# Reading a nanobody interface with a Methylobacterium integron protein

The starting design was a nanobody (VHH) that held its target's N-terminus and nearby loops with all three CDRs. The target is an integron protein, possibly a single domain of it, from an unclassified Methylobacterium.

Target sequence: MNVPILMRGAIGEDACSETGKVIEVDPGIESFLPVQSGPGETPFREIGRLHNGDAVKVCEKIGPWIGIVYGSAPLGCRTTILVPVEQAYTGPCDHGWIMARNVNIDTK

Starting nanobody: QVQLVESGGGLVRPGGSLRLSCAASGSISSFFWMGWYRQAPGKQRELVARIFKSGFKDYADSVKGRFTISRDNAKNAVYLQMNSLKPEDTAVYYCNAIDISGTPKEYWGQGTQVTVSS

Co-folded model of the target and the binder:
């Protein structure tokens, strides 16, 4: 059961302009932060894994959960708004849900 | 605590239309989404269409342009208008909802058969 990352904004804007780093994952052997298929645990499932220091793009927030885009692709993740309607992220990078407490937002 | 009951399934020829209804036993206005999944024999259950609380609608690629989901909060119901039906649309169609206002709660109906055959 997958919850799409919804992109919102004006045409030409980056829907996921906030960036940050994963923090506060225990540093033990094979320690990782599960990326969930939706904003919660059950009935959502682990669909990916992140580690301390991994970069994420933050697209939306639902309660204590944030919808992120992460990873890389040759032509970028394509999070720029192209049409004036709310739509699901369909770009080439990974996406999913993690708790906001595990992300330190980059400041400018 | 909320029950979902589907109706409107049946037998139809290719190119035909059906309208599925899903009635909820309680308010649907707070659900994160409501929608339709389908399962054909020997296949995994797949999303067909869902409508989010925000009004955003999400469709499987195979049904875009042919199926339309709608919601009536006053009647606590969602509808799936299925046009230009193909034999590949034959499946049991399940109403589905999720509430994430607290611990996530998932609801499923019992299913309604849709058969598209000559």
């Amino acid at each position: 059961m997958n919850v799409p990352i919804l992109m919102r904004g004006a045409i030409g804007e980056d829907a996921c302009s906030e960036t940050g780093k994963v923090i506060e994952v225990d540093p033990g052997i094979e320690s990782f932060l599960p990326v969930q298929s939706g904003p919660g645990e059950t009935p959502f499932r682990e669909i990916g894994r992140l580690h301390n220091g991994d970069a994420v793009k933050v697209c939306e927030k639902i309660g204590p959960w944030i919808g992120i885009v992460y990873g890389s692709a040759p032509l970028g993740c394509r999070t720029t708004i192209l049409v004036p309607v709310e739509q699901a992220y369909t770009g080439p990078c990974d996406h999913g849900w993690i708790m906001a407490r595990n992300v330190n937002i980059d400041t400018k | 605590q909320v029950q979902l009951v589907e109706s409107g399934g049946g037998l139809v020829r290719p190119g035909g239309s059906l309208r599925l209804s899903c009635a909820a036993s309680g308010s649907i206005s707070s659900f994160f989404w409501m929608g339709w999944y389908r399962q054909a024999p020997g296949k995994q259950r797949e999303l067909v269409a869902r409508i989010f609380k925000s009004g955003f609608k999400d469709y499987a690629d195979s049904v875009k342009g042919r199926f339309t989901i709608s919601r009536d909060n006053a009647k606590n119901a969602v509808y799936l208008q299925m046009n230009s039906l193909k034999p590949e649309d034959t499946a049991v169609y399940y109403c589905n909802a999720i509430d994430i206002s607290g611990t996530p709660k998932e609801y499923w109906g019992q299913g309604t058969q849709v058969t598209v055959s000559s």

Numbering is sequential along each chain, not an antibody scheme, and residues belong to the binder unless marked as the target's. CDR1 lay against target Met1, Val3, Pro39 and Ile62. CDR2 touched target Pro4, Leu6 and Gln87, with Arg50 hydrogen-bonding to the backbone of target Asn2. CDR3 covered target Met1, Pro43 and Phe44.

All structures and outcomes here were computed from predicted interfaces, not measured. Each variant was built on and compared with the best design so far.

## Variant 1

In CDR1, p.Phe32Leu/p.Trp33Phe replaced a phenylalanine touching target Val3, Pro39 and Ile62, and a tryptophan touching target Met1 and Val3. Predicted affinity was higher, and both replacements were kept.

Leu32 retained target Val3 and Pro39, and Phe33 retained target Met1. Ile98 gained target Met1, while Ile100 reached target Pro39 and Ile62. Slimmer CDR1 side chains may have let CDR3 settle differently.

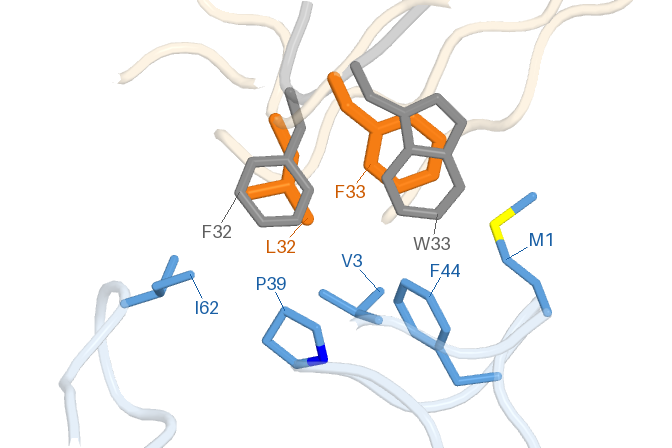
Replacements p.Phe32Leu/p.Trp33Phe (old side chains gray, new orange) beside target Met1, Val3, Pro39 and Ile62 (blue). Each close-up shows one of several predicted models, with close polar atoms joined by dashes; the text goes by what most predictions agree on, which may be fewer bonds.

## Variant 2

With p.Phe33Ile/p.Ser54Asn, the ring against target Met1 and the CDR2 serine hydrogen-bonded to target Glu86 both changed. This was a much poorer predicted binder, with no reliable pose. Branched isoleucine may cover methionine less well than a flat ring does.

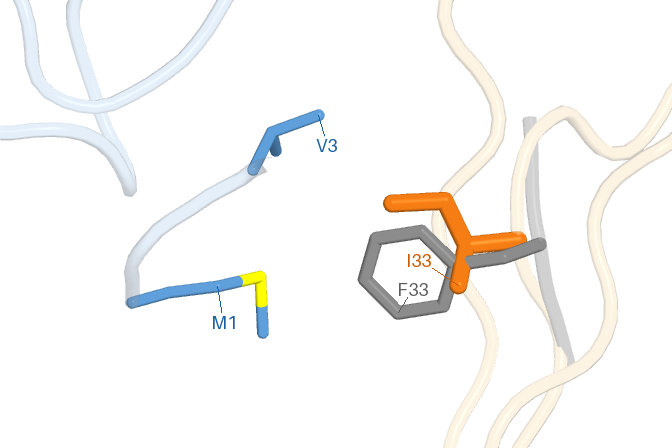
Replacement p.Phe33Ile, overlaid on the earlier pose, near target Met1 and Val3.

## Variant 3

In CDR3, p.Ile98Val/p.Pro104Ile altered an isoleucine on target Met1 and a proline grazing target Gly40, Thr42 and Pro43. Predicted affinity was lower.

Val98 still touched target Met1, and Ile104 met target Gly40. However, Leu32 lost target Val3, Ile100 lost target Ile62, and Ser54 lost its hydrogen bond. Such scattered losses suggest that the whole binder shifted.

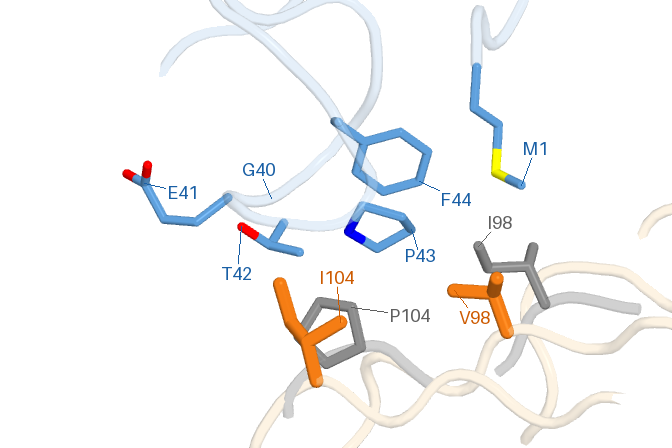
Replacements p.Ile98Val/p.Pro104Ile near target Met1, Gly40, Pro43 and Phe44.

## Variant 4

The pair p.Ile100Val/p.Pro104Arg shortened the side chain on target Pro39 and Ile62 and replaced the proline skimming target Gly40, Thr42 and Pro43. Predicted affinity was far lower, and the placement was uncertain. Proline restricts the backbone, so its loss may have loosened CDR3.

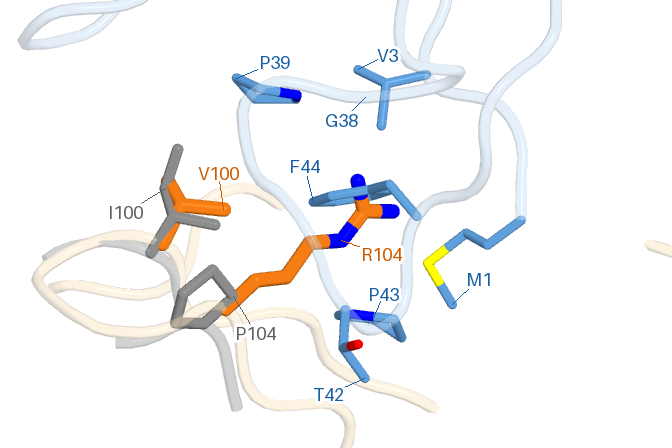
Replacements p.Ile100Val/p.Pro104Arg, overlaid on the earlier pose, near target Pro39, Pro43 and Phe44.

## Variant 5

Next, p.Leu32Ala/p.Phe52Lys/p.Pro104Val changed the leucine on target Val3 and Pro39, the CDR2 ring on target Pro4, and the lightly touching CDR3 proline. A far poorer predicted binder resulted, without a dependable pose. Alanine and lysine probably gave up too much nonpolar packing.

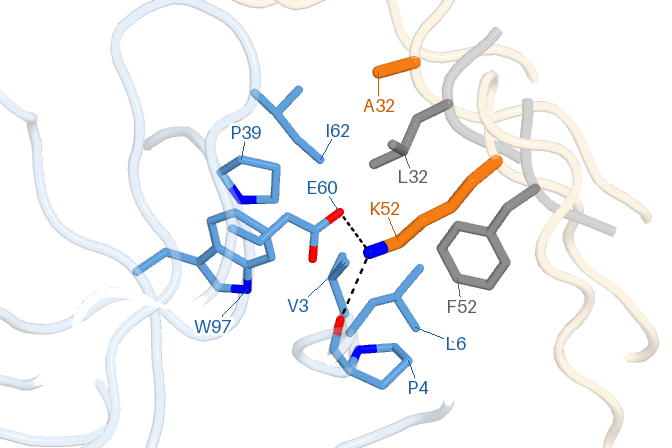
Replacements p.Leu32Ala/p.Phe52Lys near target Val3, Pro4 and Pro39.

## Variant 6

In CDR2, p.Ser54Leu/p.Asp58Ser replaced the hydrogen-bond partner of target Glu86 and an aspartate brushing target Pro4. Predicted affinity was much lower, with no convincing complex. Leucine cannot offer a carboxylate a side-chain hydrogen bond, which may have contributed.

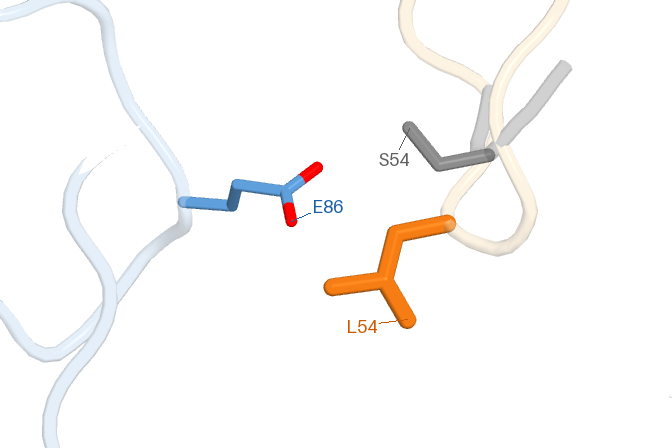
Replacement p.Ser54Leu near target Glu86.

## Variant 7

Before p.Leu32Arg/p.Glu106Asp, Leu32 contacted target Val3 and Pro39, and CDR3's Glu106 lay against target Met1 and Pro43. The variant was a much poorer predicted binder and could not be placed reliably. Arginine brings charge to a nonpolar patch, and aspartate may be too short to pack like glutamate.

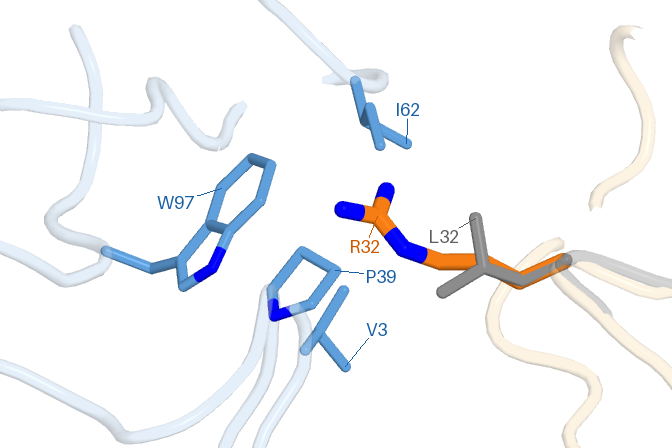
Replacement p.Leu32Arg, overlaid on the earlier pose, near target Val3, Pro39 and Ile62.

## Variant 8

The set p.Phe56Tyr/p.Asn96Leu/p.Ile100Trp changed a CDR2 ring on target Leu6, Glu86, Gln87 and Ala88, an asparagine grazing target Met1, and the isoleucine on target Pro39 and Ile62. Predicted affinity was far lower, leaving no trustworthy pose. Tryptophan, the largest size increase, may have crowded the site.

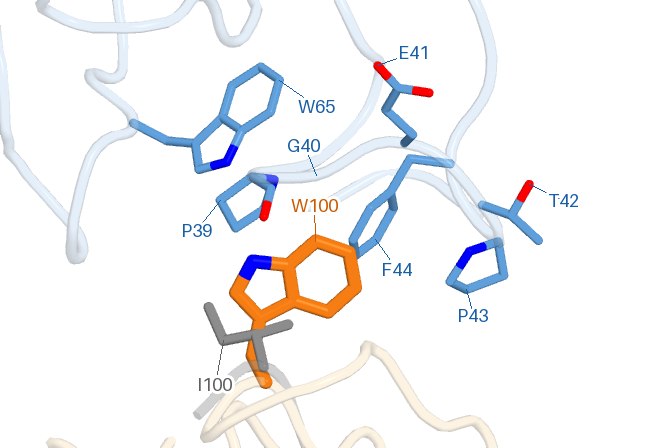
Replacement p.Ile100Trp, overlaid on the earlier pose, near target Pro39, Pro43 and Phe44.

## Variant 9

With p.Leu32Tyr/p.Phe52Val, the side chain on target Val3 and Pro39 grew while the one on target Pro4 shrank. This made a far poorer predicted binder with an unsettled pose. Aromatic rings stack well on proline, so losing Phe52 is a plausible cause.

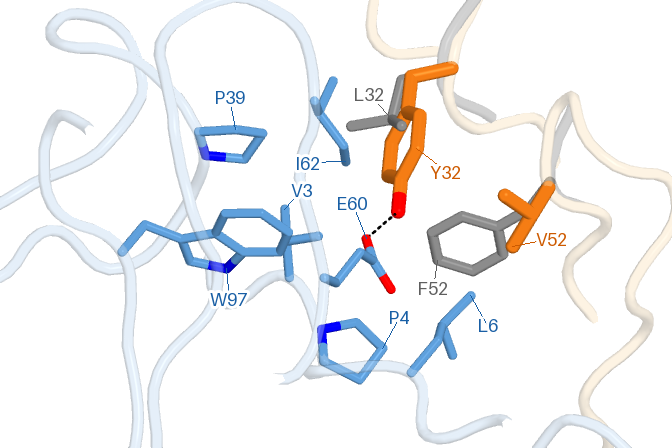
Replacements p.Leu32Tyr/p.Phe52Val near target Val3, Pro4 and Pro39.

## Variant 10

The combination p.Leu32Arg/p.Ser54Asp/p.Ile100Leu altered the contacts with target Val3 and Pro39, target Glu86, and target Pro39 and Ile62, respectively. Predicted affinity was much lower, and no reliable arrangement emerged. Besides the charge at position 32, Asp54 could have repelled target Glu86.

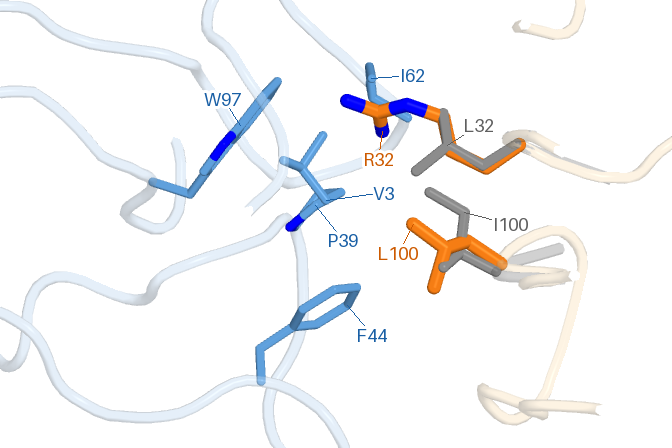
Replacements p.Leu32Arg/p.Ile100Leu, overlaid on the earlier pose, near target Val3, Pro39 and Ile62.

## Variant 11

In p.Phe52Trp/p.Asn96Tyr/p.Ile98Gln, the old residues had rested on target Pro4, brushed target Met1 and packed against that methionine, respectively. The result was a much poorer predicted binder of uncertain orientation. Two larger rings and a polar replacement for isoleucine may have suited the target's N-terminus badly.

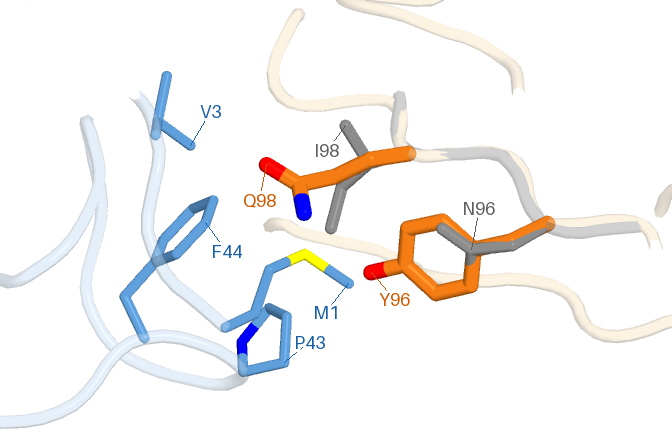
Replacements p.Asn96Tyr/p.Ile98Gln, overlaid on the earlier pose, near target Met1, Pro43 and Phe44.

## Variant 12

The pair p.Ser54Asp/p.Phe56Leu replaced the serine bonded to target Glu86 and the ring spanning target Leu6 and Glu86 to Ala88. Predicted affinity was far lower, without a credible pose. Like charges and lost aromatic surface could each explain it.

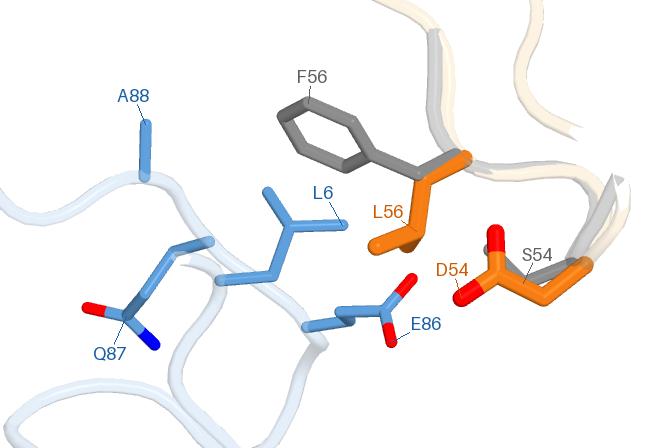
Replacements p.Ser54Asp/p.Phe56Leu, overlaid on the earlier pose, near target Leu6, Glu86 and Gln87.

## Variant 13

With p.Phe56Tyr/p.Ile100Val, the ring on target Leu6 and Glu86 to Ala88 gained a hydroxyl, and the side chain on target Pro39 and Ile62 lost a carbon. Predicted affinity was far higher, making this the best design so far.

Tyr56 packed against target Leu6, Glu86 and Gln87. Val100 touched target Pro39 and Phe44, and Pro104 also gained target Phe44. Tyrosine plausibly suits a partly polar surface, while valine may have let CDR3 nestle closer.

Both replacements had appeared in variants 4 or 8, so either their companions caused those losses or the two help only together.

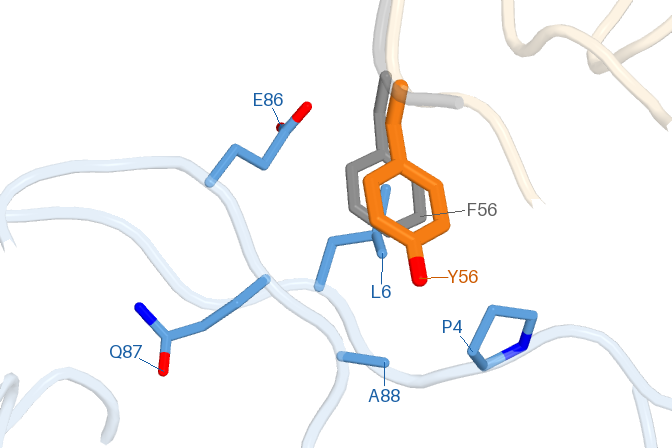
Replacement p.Phe56Tyr near target Leu6, Glu86 and Gln87.

## Variant 14

The set p.Phe33Tyr/p.Tyr56Met/p.Val100Ile changed the ring on target Met1, the ring on target Leu6, Glu86 and Gln87, and the valine on target Pro39 and Phe44. It gave a much poorer predicted binder with no dependable placement. Ile100 had been tolerated earlier, casting more suspicion on the other two replacements.

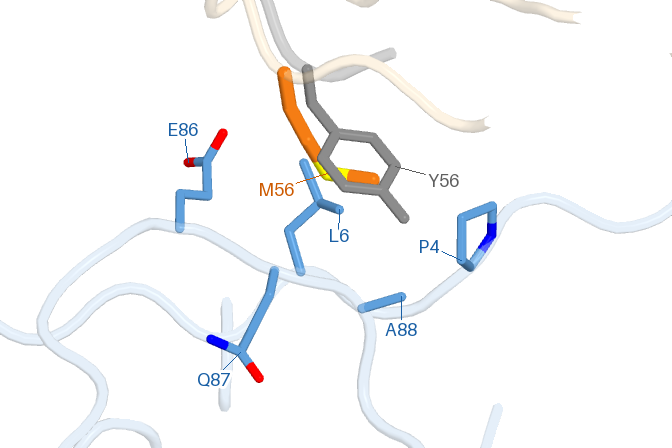
Replacement p.Tyr56Met near target Leu6, Glu86 and Gln87.

## Variant 15

Before p.Arg50Lys/p.Pro104Val/p.Glu106Leu, Arg50 bonded to the backbone of target Asn2, Pro104 touched target Phe44, and Glu106 met target Met1 and Pro43. Predicted affinity was far lower, and the pose was unreliable. Lysine keeps the charge but may miss arginine's hydrogen-bond geometry, and CDR3 again lost its proline.

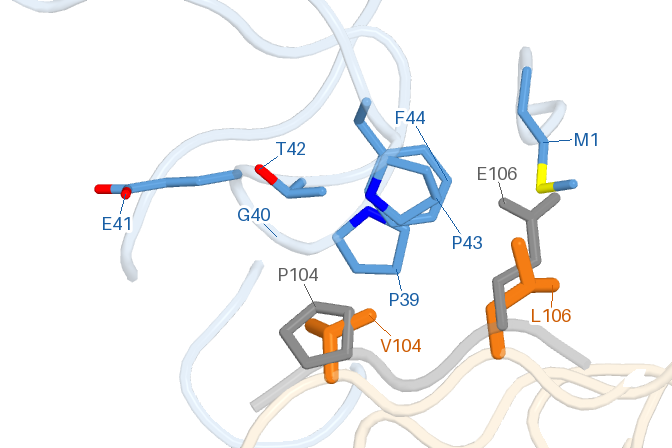
Replacements p.Pro104Val/p.Glu106Leu near target Met1, Pro43 and Phe44.

## Variant 16

Next, p.Phe52Val/p.Val100Phe/p.Glu106Met altered the packing on target Pro4 and Leu6, target Pro39 and Phe44, and target Met1 and Pro43, respectively. This was a far poorer predicted binder, lacking a clear pose. It may have left a gap at position 52 while overfilling position 100.

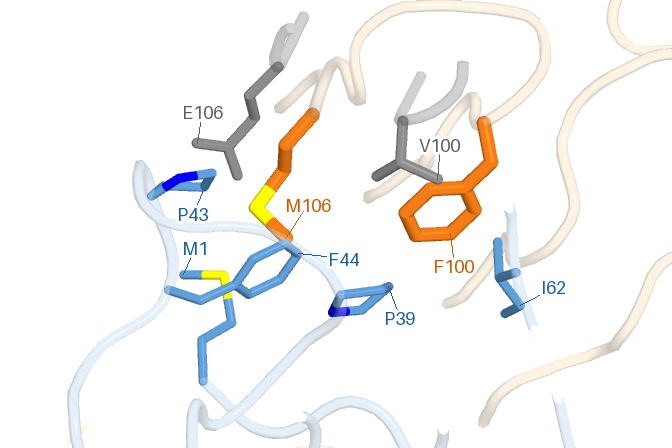
Replacements p.Val100Phe/p.Glu106Met near target Met1, Pro39, Pro43 and Phe44.

## Variant 17

The set p.Leu32His/p.Phe52Met/p.Ile98Asp replaced the leucine on target Val3 and Pro39, the ring on target Pro4 and Leu6, and the isoleucine on target Met1, Pro43 and Phe44. Predicted affinity was much lower, with no trustworthy complex. Burying aspartate among nonpolar residues would probably be costly.

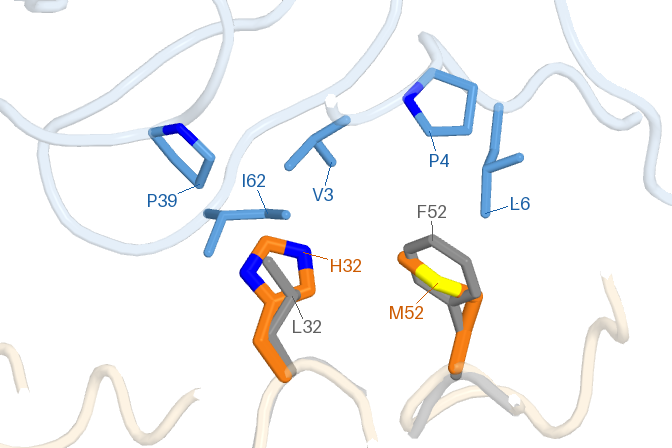
Replacements p.Leu32His/p.Phe52Met, overlaid on the earlier pose, near target Val3, Pro4 and Pro39.

## Variant 18

In p.Met34Val/p.Ser54Lys/p.Asn96Met, CDR1's Met34 had no lasting target contact, Ser54 bonded to target Glu86, and Asn96 grazed target Met1. The variant was a better predicted binder, and all three replacements were carried forward.

Lys54 formed a salt bridge with target Glu60 and packed against target Glu86. Met96 packed on target Met1, Tyr56 reached target Ala88, and Val34 stayed out of contact. Complementary charge and added nonpolar packing both plausibly helped, though neither was tested alone.

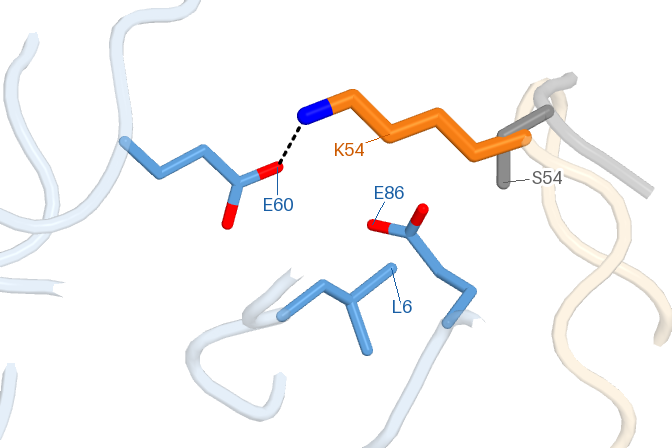
Replacement p.Ser54Lys near target Glu60 and Glu86.

## Variant 19

The pair p.Leu32Val/p.Tyr56Ser shrank the side chains on target Val3 and Pro39 and on target Leu6 and Glu86 to Ala88. Predicted affinity was far lower, and the binder's placement was uncertain. Serine keeps a hydroxyl, but probably cannot replace the ring's broad surface.

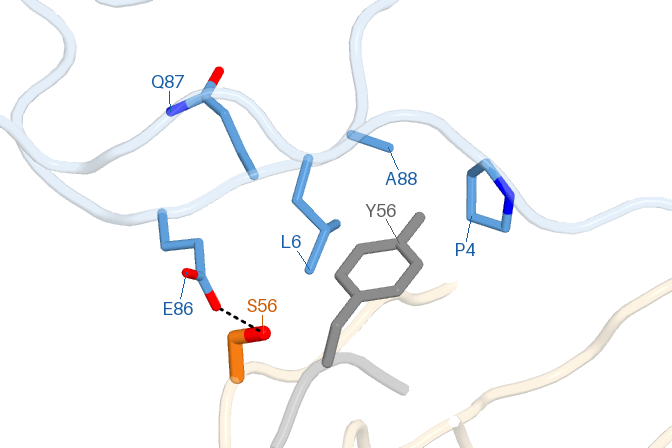
Replacement p.Tyr56Ser near target Leu6, Glu86, Gln87 and Ala88.

## What the predictions favor

Variant 18 was the overall best, a far better predicted binder than the start, with a confidently modelled interface.

Final nanobody: QVQLVESGGGLVRPGGSLRLSCAASGSISSFLFVGWYRQAPGKQRELVARIFKKGYKDYADSVKGRFTISRDNAKNAVYLQMNSLKPEDTAVYYCMAIDVSGTPKEYWGQGTQVTVSS

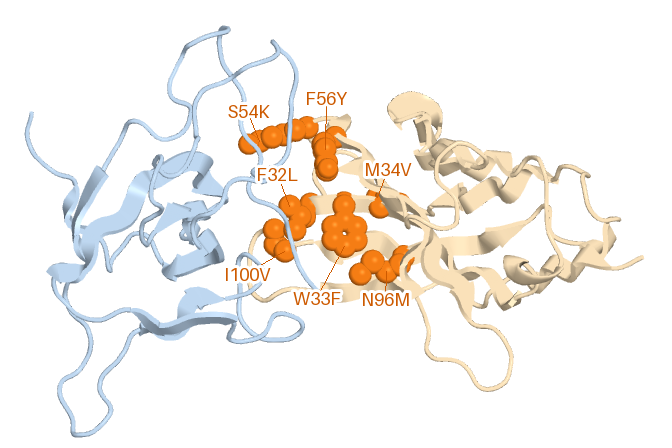
The whole final complex, with the target pale blue, the binder pale orange and side chains differing from the start as orange spheres.

Every variant combined replacements, so these preferences are inferences. The predictions favor nonpolar cover for the target's N-terminus: Phe33, Met96 and Ile98 around target Met1, Leu32 on target Val3 and Pro39, and Phe52 on target Pro4 and Leu6. Target Pro39, Pro43 and Phe44 appear to suit compact CDR3 residues, namely Ile98, Val100 and Pro104, with Glu106 alongside.

At the polar parts of the site, they favor Arg50 for the backbone of target Asn2, a long positive side chain at 54 for target Glu60 and Glu86, and an aromatic ring at 56, with tyrosine in the best design.

They argue against charged or very small residues at 32, polar ones at 98, large rings at 100, aspartate at 54, and giving up Phe52, the ring at 56 or Pro104.